Designing a nanobody against a RelE/StbE family toxin

The target is an addiction module toxin of the RelE/StbE family, the toxic partner in a bacterial toxin-antitoxin pair. Its binding site combines a strand with neighbouring helices, where hydrophobic side chains lie among lysines and other polar residues.

Target sequence: MKTSGNKTYTIKFLKNVIEKEIPALPAKIKLMVQEAIKKRLTVDPFNLGKPLCHSFRGQYRIRVSNYRIIYIINHSERKVLITAVGYRKNIYKHRRLHN

Starting nanobody: QVQLQESGGGLVQAGGSLRLSCAASGRTSRIKVMGWYRQAPGKEREFVATITRGGSTNYADSVKGRFTISRDNAKNTVYLQMNSLKPEDTAVYYCAATRNTFTPLFLSNEDAMSYWGQGTQVTVSS

The two are predicted to dock like this:
């Protein structure tokens, strides 16, 4: 049987990410982040992302230029929760784990 | 800060037409995109259509050719003309808005919207 139409992941966002972090990105980065989420994280969030460790264990990240997208994968519901978007040097500071 | 009020819902026979309106009030000058989403019983809310302040439109495939979104910027009001209605169009229709300039495909995700109306019921009988 060929691939069904429900193989993609649904993307959800923490409110701060959608309301503040993505809108605050430089214009070119904002477009690249939106494209990465739509094209990469909806298809293969597990294999395309790098698992994080220590206090961020259970989360993944992908890179967009000098920026990072942090997310959690719920495989059973086929959902991806975007928990942070920001500049690589700052994104891990003062962050709490999200389950 | 921003209130959205839908009107124009109701009961219509298959093949009929309805026109929904959504008036925005409050601090509306920063709204960049307005749109419509719908939720049928037992289903997740789904994208229907968006329109930017500049007039660019985007539609879900299931409504293309039948639905038309339009905007009166002076009145901060958005309309959804629904023609050739089918029983599967039965849903609560929600108006939504954002101050952000997201891409059309990103806007199909309801999380992209910051403000929501209360919803108006559309029922299409066979």
């Amino acid at each position: 049987m060929k691939t069904s139409g429900n193989k993609t992941y649904t993307i959800k966002f923490l409110k701060n990410v959608i309301e503040k972090e993505i809108p605050a990105l430089p214009a070119k980065i904002k477009l690249m982040v939106q494209e990465a989420i739509k094209k990469r994280l909806t298809v293969d969030p597990f294999n395309l992302g790098k698992p994080l460790c220590h206090s961020f264990r259970g989360q993944y990240r992908i890179r967009v230029s000098n920026y990072r997208i942090i997310y959690i994968i719920n495989h059973s519901e086929r959902k991806v929760l975007i928990t942070a978007v920001g500049y690589r040097k700052n994104i891990y500071k003062h962050r709490r784990l999200h389950n | 800060q921003v209130q959205l009020q839908e009107s124009g819902g109701g009961l219509v026979q298959a093949g009929g037409s309805l026109r929904l309106s959504c008036a925005a009030s409050g601090r509306t000058s920063r709204i960049k995109v307005m749109g419509w989403y719908r939720q049928a019983p037992g289903k997740e809310r789904e994208f229907v259509a968006t329109i930017t302040r500049g007039g660019s439109t985007n539609y879900a495939d299931s409504v293309k050719g039948r639905f038309t979104i339009s905007r009166d910027n002076a009145k901060n009001t958005v309309y959804l003309q629904m023609n050739s209605l089918k029983p599967e169009d039965t849903a609560v229709y929600y108006c939504a808005a954002t101050r952000n300039t997201f891409t059309p495909l990103f806007l199909s995700n309801e999380d992209a919207m910051s403000y929501w109306g209360q919803g108006t019921q559309v029922t299409v009988s066979s």

All structures and binding changes here come from computer prediction, not laboratory measurement. Numbering is sequential along each chain and follows no antibody scheme.

The nanobody engages the site through its CDR3 loop. Its F102 lies against target I18, P23, K30 and Q34, and its F106 against target F13, I18, Q34 and I37. Further along the loop, N109 and D111 hydrogen bond to the backbone of the target strand. Each trial is compared with the baseline, the best design so far. Substitutions are always in the nanobody, and are carried forward only when predicted binding improves.

Trial 1. What does F106Q do to the starting design?

Prediction: Binding is greatly reduced. The F106 ring sits against target F13, I18, Q34 and I37, whereas the glutamine variant cannot be placed reliably on the target. A polar amide is probably a poor replacement for a phenyl ring on this mostly hydrophobic patch.

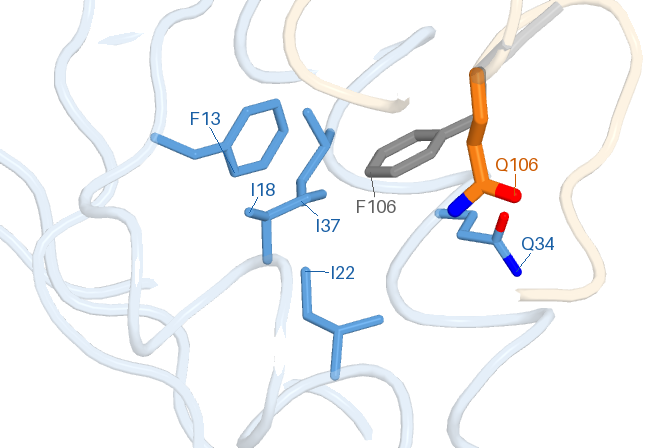
F106Q laid onto the earlier pose, with the old side chain gray, the new one orange, and target F13, I18, I22, Q34 and I37 blue. The close-ups each come from a single predicted structure, whose polar contacts are dashed; the discussion ignores those that don't recur across predictions.

Trial 2. How does F106D fare at the same position?

Prediction: Again, modelled binding is sharply reduced. No dependable pose remains to show what replaces the ring's contacts. Aspartate is short and charged, so it would likely leave a gap and be costly to bury beside target F13, I18 and I37.

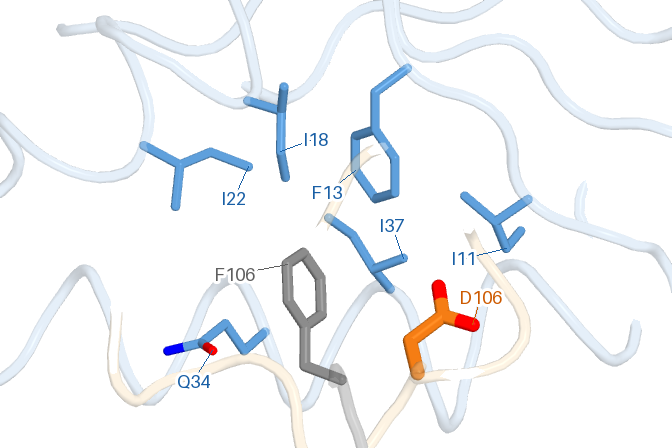
F106D overlaid on the earlier pose, with target F13, I18, Q34 and I37.

Trial 3. What follows from L105Q, one residue earlier in the loop?

Prediction: Computed binding is improved. Leucine and glutamine both rest against target K38, so the contacts do not explain the gain. They suggest only that this position can accept a polar group beside the lysine. L105Q joins the baseline.

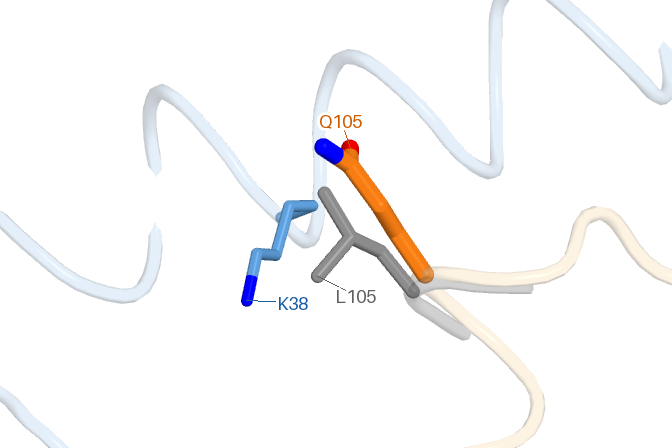
L105Q beside target K38.

Trial 4. What happens when T101W and T103N are made together?

Prediction: The pair greatly reduces expected binding. In the baseline, T101 hydrogen bonds to target K30, and T103 makes a backbone hydrogen bond to target Q34. The variant has no reliable pose. These positions flank the nanobody's F102 and might affect how its ring is seated, but neither substitution can be blamed alone.

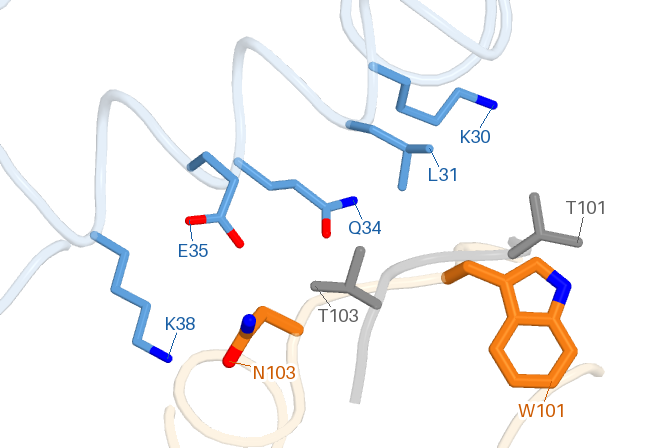
T101W and T103N with target K30, L31, Q34, E35 and K38.

Trial 5. How does the combination of T101N and S114N compare with the baseline?

Prediction: Binding is essentially unchanged. The hydrogen bonds from T101 to target K30 and from S114 to target E19 give way to glancing contacts. Meanwhile, the nanobody's S108 gains a hydrogen bond to target K38 as Q105 loses its contact with that lysine. The gain may offset the losses, or the original bonds may contribute little. Neither substitution is kept.

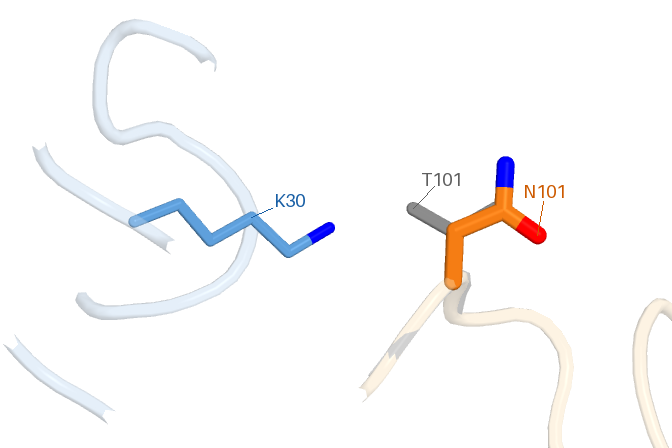
T101N beside target K30.

Trial 6. What is the effect of F102S with D111G?

Prediction: Modelled binding is reduced by a wide margin. F102 had covered target I18, P23, K30 and Q34. D111 had formed a salt bridge with target K12, and both touched target F13 and hydrogen bonded to its backbone. With the ring and carboxylate gone, the nanobody's placement is uncertain. Either loss could be responsible.

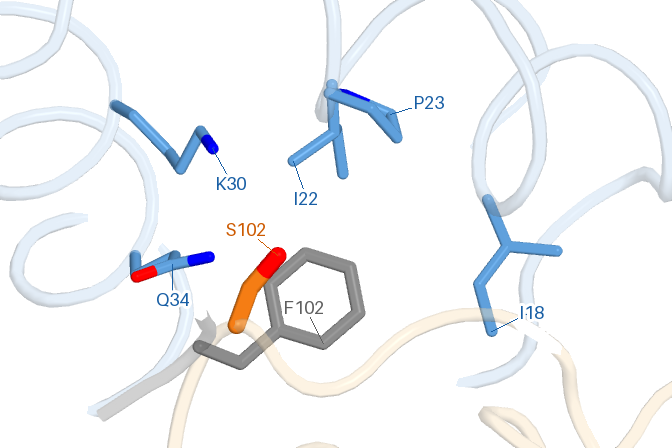
F102S with target I18, I22, P23, K30 and Q34.

Trial 7. How does the design respond to N109I?

Prediction: Expected binding is greatly reduced. N109 hydrogen bonds to the backbone of target I11, and the isoleucine variant yields no trustworthy complex. Although similar in size, isoleucine has no polar side-chain atoms, so it probably leaves that part of the strand without a partner.

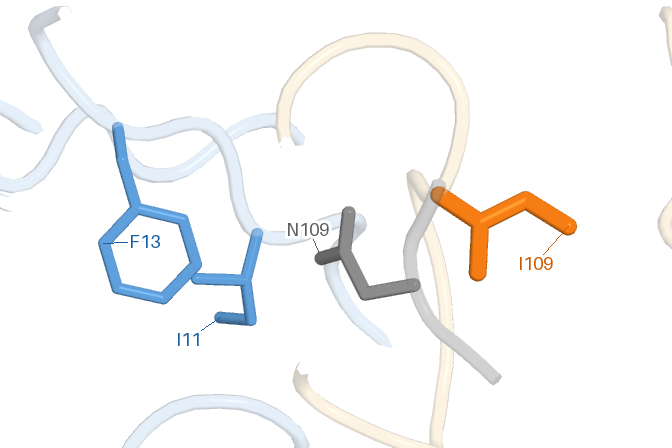
N109I beside target I11 and F13.

Trial 8. What does A112M do?

Prediction: It strongly reduces computed binding. A112 only grazes target I18, while methionine presses against target F13 and I18. The nanobody's T103 gains contact with target Q34, but F106 loses its packing against target I18, and D111 its packing against target F13. The longer side chain seems to compete for surface that its neighbours already use.

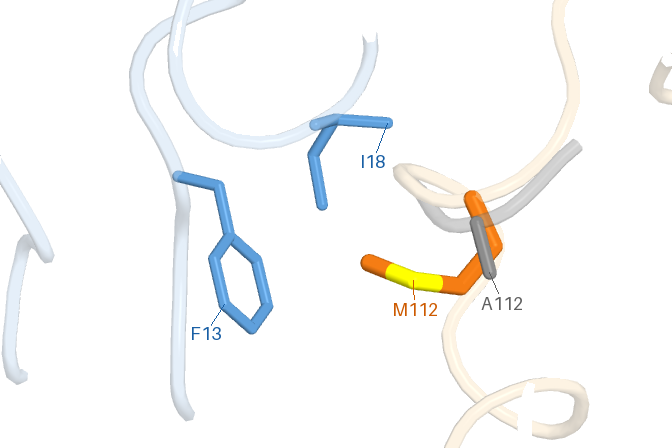
A112M beside target F13 and I18.

Trial 9. What comes of F102I?

Prediction: Binding is greatly reduced. Phenylalanine spans target I18, P23, K30 and Q34, but with isoleucine no convincing arrangement emerges. Hydrophobicity alone is apparently insufficient: a shorter side chain that branches next to the backbone may be unable to match the flat ring's reach.

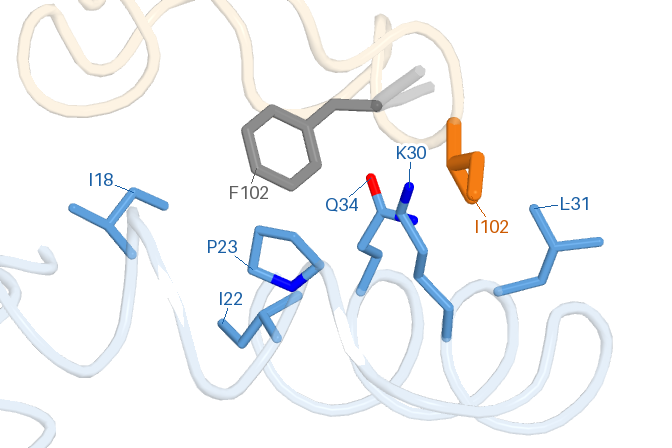
F102I superimposed on the earlier pose, with target I18, P23, K30 and Q34.

Trial 10. How do Q105L and S114N fare together?

Prediction: Modelled binding is reduced. Leucine retains the contact with target K38 and adds target K39, while N114 loses serine's hydrogen bond to target E19. Elsewhere, the nanobody's framework residue E44 gains a salt bridge with target K79, T103 settles against target Q34, and N100 leaves target P23. Restoring leucine reverses the favorable substitution of trial 3, which plausibly explains the decline, though S114N may contribute.

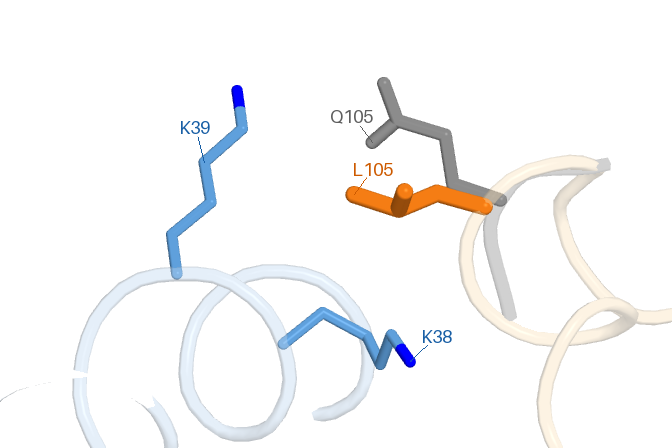
Q105L beside target K38 and K39.

Trial 11. What is the result of F106Y, which adds a hydroxyl to the ring?

Prediction: Expected binding is sharply reduced. The fit against target F13, I18, Q34 and I37 gives way to an uncertain pose. Taken with the glutamine and aspartate results, this suggests a snug, nonpolar site with neither room nor a partner for the hydroxyl.

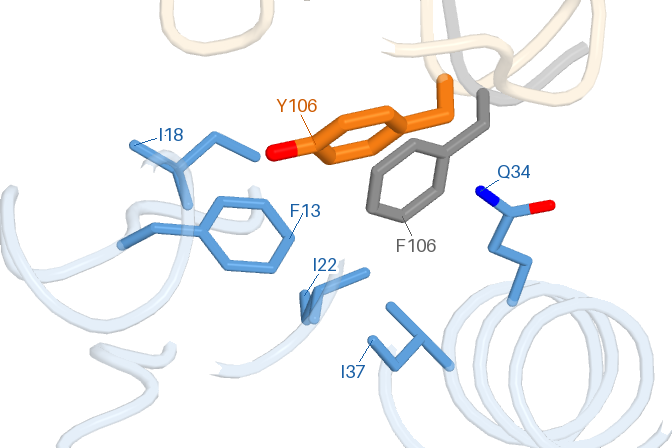
F106Y among target F13, I18, I22, Q34 and I37.

Trial 12. How does S108Q affect the design?

Prediction: Binding is improved. S108 has no consistent contact with the target, whereas glutamine hydrogen bonds to target K38, and the nanobody's Q105 largely lets go of that lysine. The longer side chain plausibly brings an acceptor within easier reach of the lysine's amino group. The baseline now carries L105Q and S108Q.

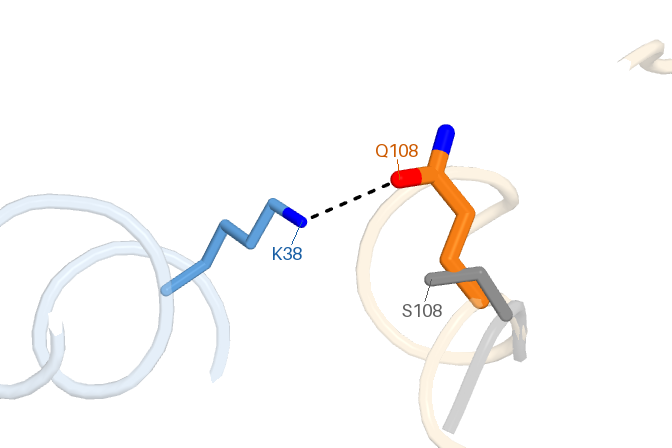
S108Q beside target K38.

Trial 13. What happens when N100E introduces a negative charge?

Prediction: Computed binding is greatly reduced. Glutamate keeps asparagine's contact with target P23 and adds a salt bridge to target K30. However, T101 loses its hydrogen bond to that lysine, F102 comes off target P23, and F106 comes off target I37. The new charge pair appears to form at the expense of the seating of both rings.

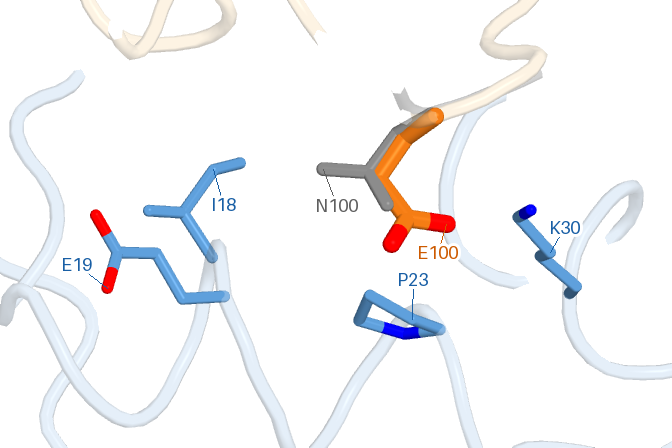
N100E with target I18, E19, P23 and K30.

Trial 14. What do F102Y and T103A do in combination?

Prediction: They reduce modelled binding severely. In the baseline, F102 lies across target I18, P23, K30 and Q34, and T103 has its backbone hydrogen bond to target Q34. The variant cannot be positioned with any certainty. The added hydroxyl may fit poorly, or alanine may alter the loop's shape, and this trial cannot separate the two.

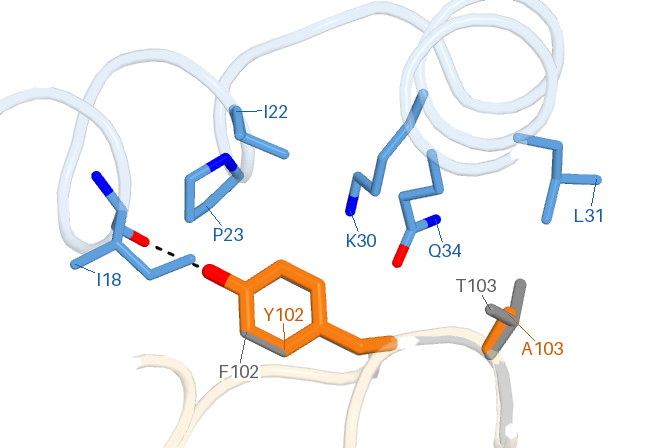
F102Y and T103A with target I18, P23, K30 and Q34.

Trial 15. How does S114T compare with the baseline?

Prediction: Binding is about unchanged. Serine's hydrogen bond to target E19 is replaced by simple packing of threonine against the same residue. As in trial 5, that bond seems dispensable. The baseline retains serine.

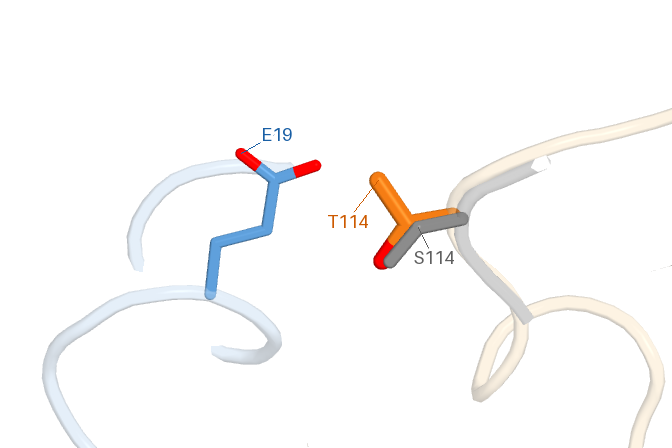
S114T beside target E19.

Trial 16. What follows from pairing T101I with Q105W?

Prediction: Expected binding is improved. I101 hydrogen bonds to target K30 through the backbone, so threonine's hydroxyl is not needed for a link there. Where Q105 only brushed target K38, tryptophan lies against target I37, K38 and T42. T103 gains packing and a further hydrogen bond with target Q34, and F106 reaches target I22, although Q108 loses its bond to target K38.

The broad indole ring may help by covering more of the helix, but neither substitution is tested alone. Both enter the baseline.

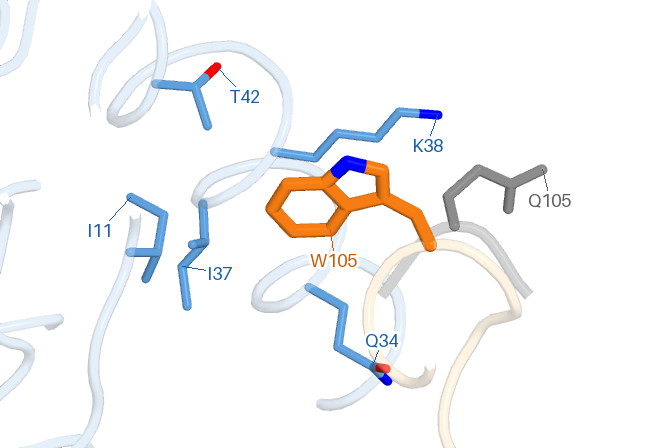
Q105W with target I11, Q34, I37, K38 and T42.

Trial 17. What is the effect of F102L on this baseline?

Prediction: Computed binding is reduced. Leucine keeps the contacts with target I18 and P23 but not those with K30 and Q34. The backbone hydrogen bonds of the nanobody's I101 and T103 also disappear. W105 trades target T42 for Q34, and N109 gains contact with target F13. Leucine seems to fill only part of the ring's place, loosening the loop on either side.

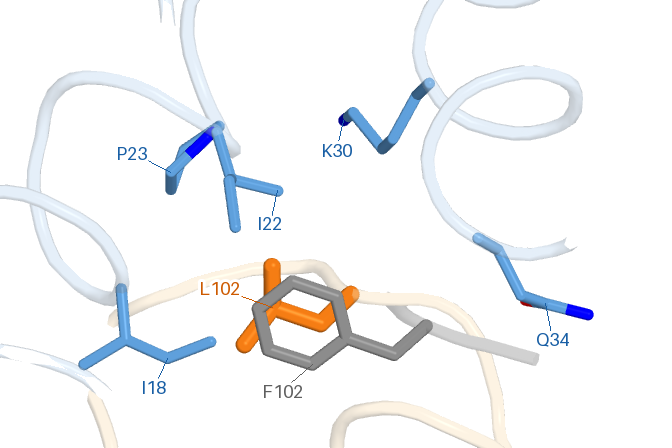
F102L with target I18, I22, P23, K30 and Q34.

Trial 18. How does the design respond to I101Y?

Prediction: Modelled binding is practically unchanged. Tyrosine makes the same backbone hydrogen bond to target K30 as isoleucine, which may be why the side chain matters little in this exchange. I101 stays.

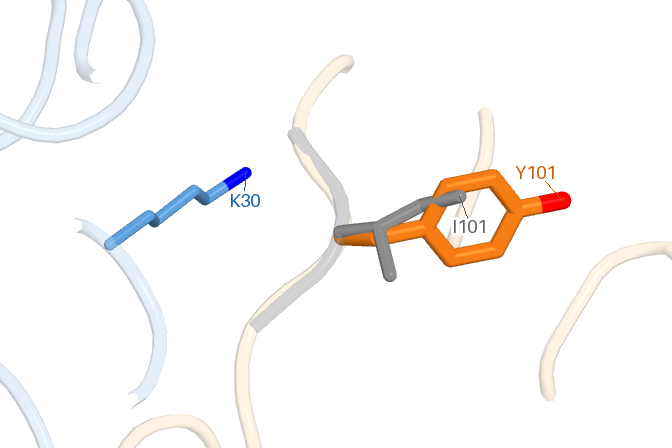
I101Y beside target K30.

The best design overall is that of trial 16, which differs from the start by T101I, L105W and S108Q. Its predicted binding is greatly improved over the starting nanobody, and its interface is modelled with confidence.

Final nanobody: QVQLQESGGGLVQAGGSLRLSCAASGRTSRIKVMGWYRQAPGKEREFVATITRGGSTNYADSVKGRFTISRDNAKNTVYLQMNSLKPEDTAVYYCAATRNIFTPWFLQNEDAMSYWGQGTQVTVSS

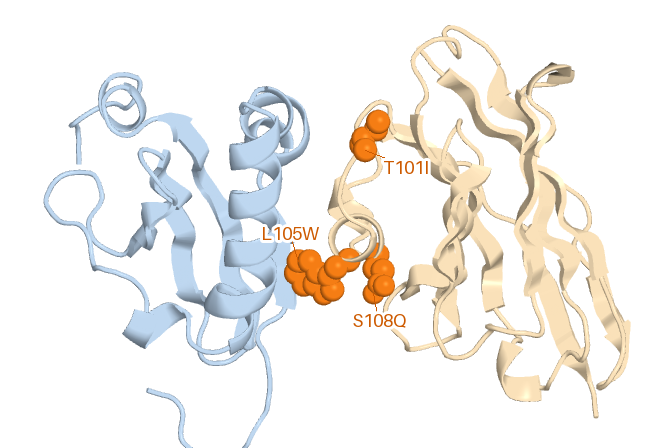
The whole final complex, with the target pale blue, the nanobody pale orange, and the side chains from T101I, L105W and S108Q as orange spheres.

Against this target, the predictions favor a CDR3 built around phenylalanines at 102 and 106. F102 covers target I18, P23, K30 and Q34, while F106 covers target F13, I18, I22, Q34 and I37. Aliphatic replacements at 102 and polar ones at 106, even tyrosine, reduce predicted binding.

Along the target strand, they favor polar partners. N109 hydrogen bonds to the backbone of target I11, D111 to that of target F13, and both E110 and D111 form salt bridges with target K12. Of these nanobody residues, only N109 is tested on its own.

The gains come at the margins of this core. Glutamine at 108 improves predicted binding when introduced, although its bond to target K38 does not persist, and tryptophan at 105 is favored in company with isoleucine at 101. Positions 101 and 114 tolerate some variety. Threonine is the cautious choice at 103, where replacements appear only in unfavorable pairs. The predictions argue against methionine at 112 and glutamate at 100, each of which makes a new contact of its own while disturbing the packing of one or both phenylalanines.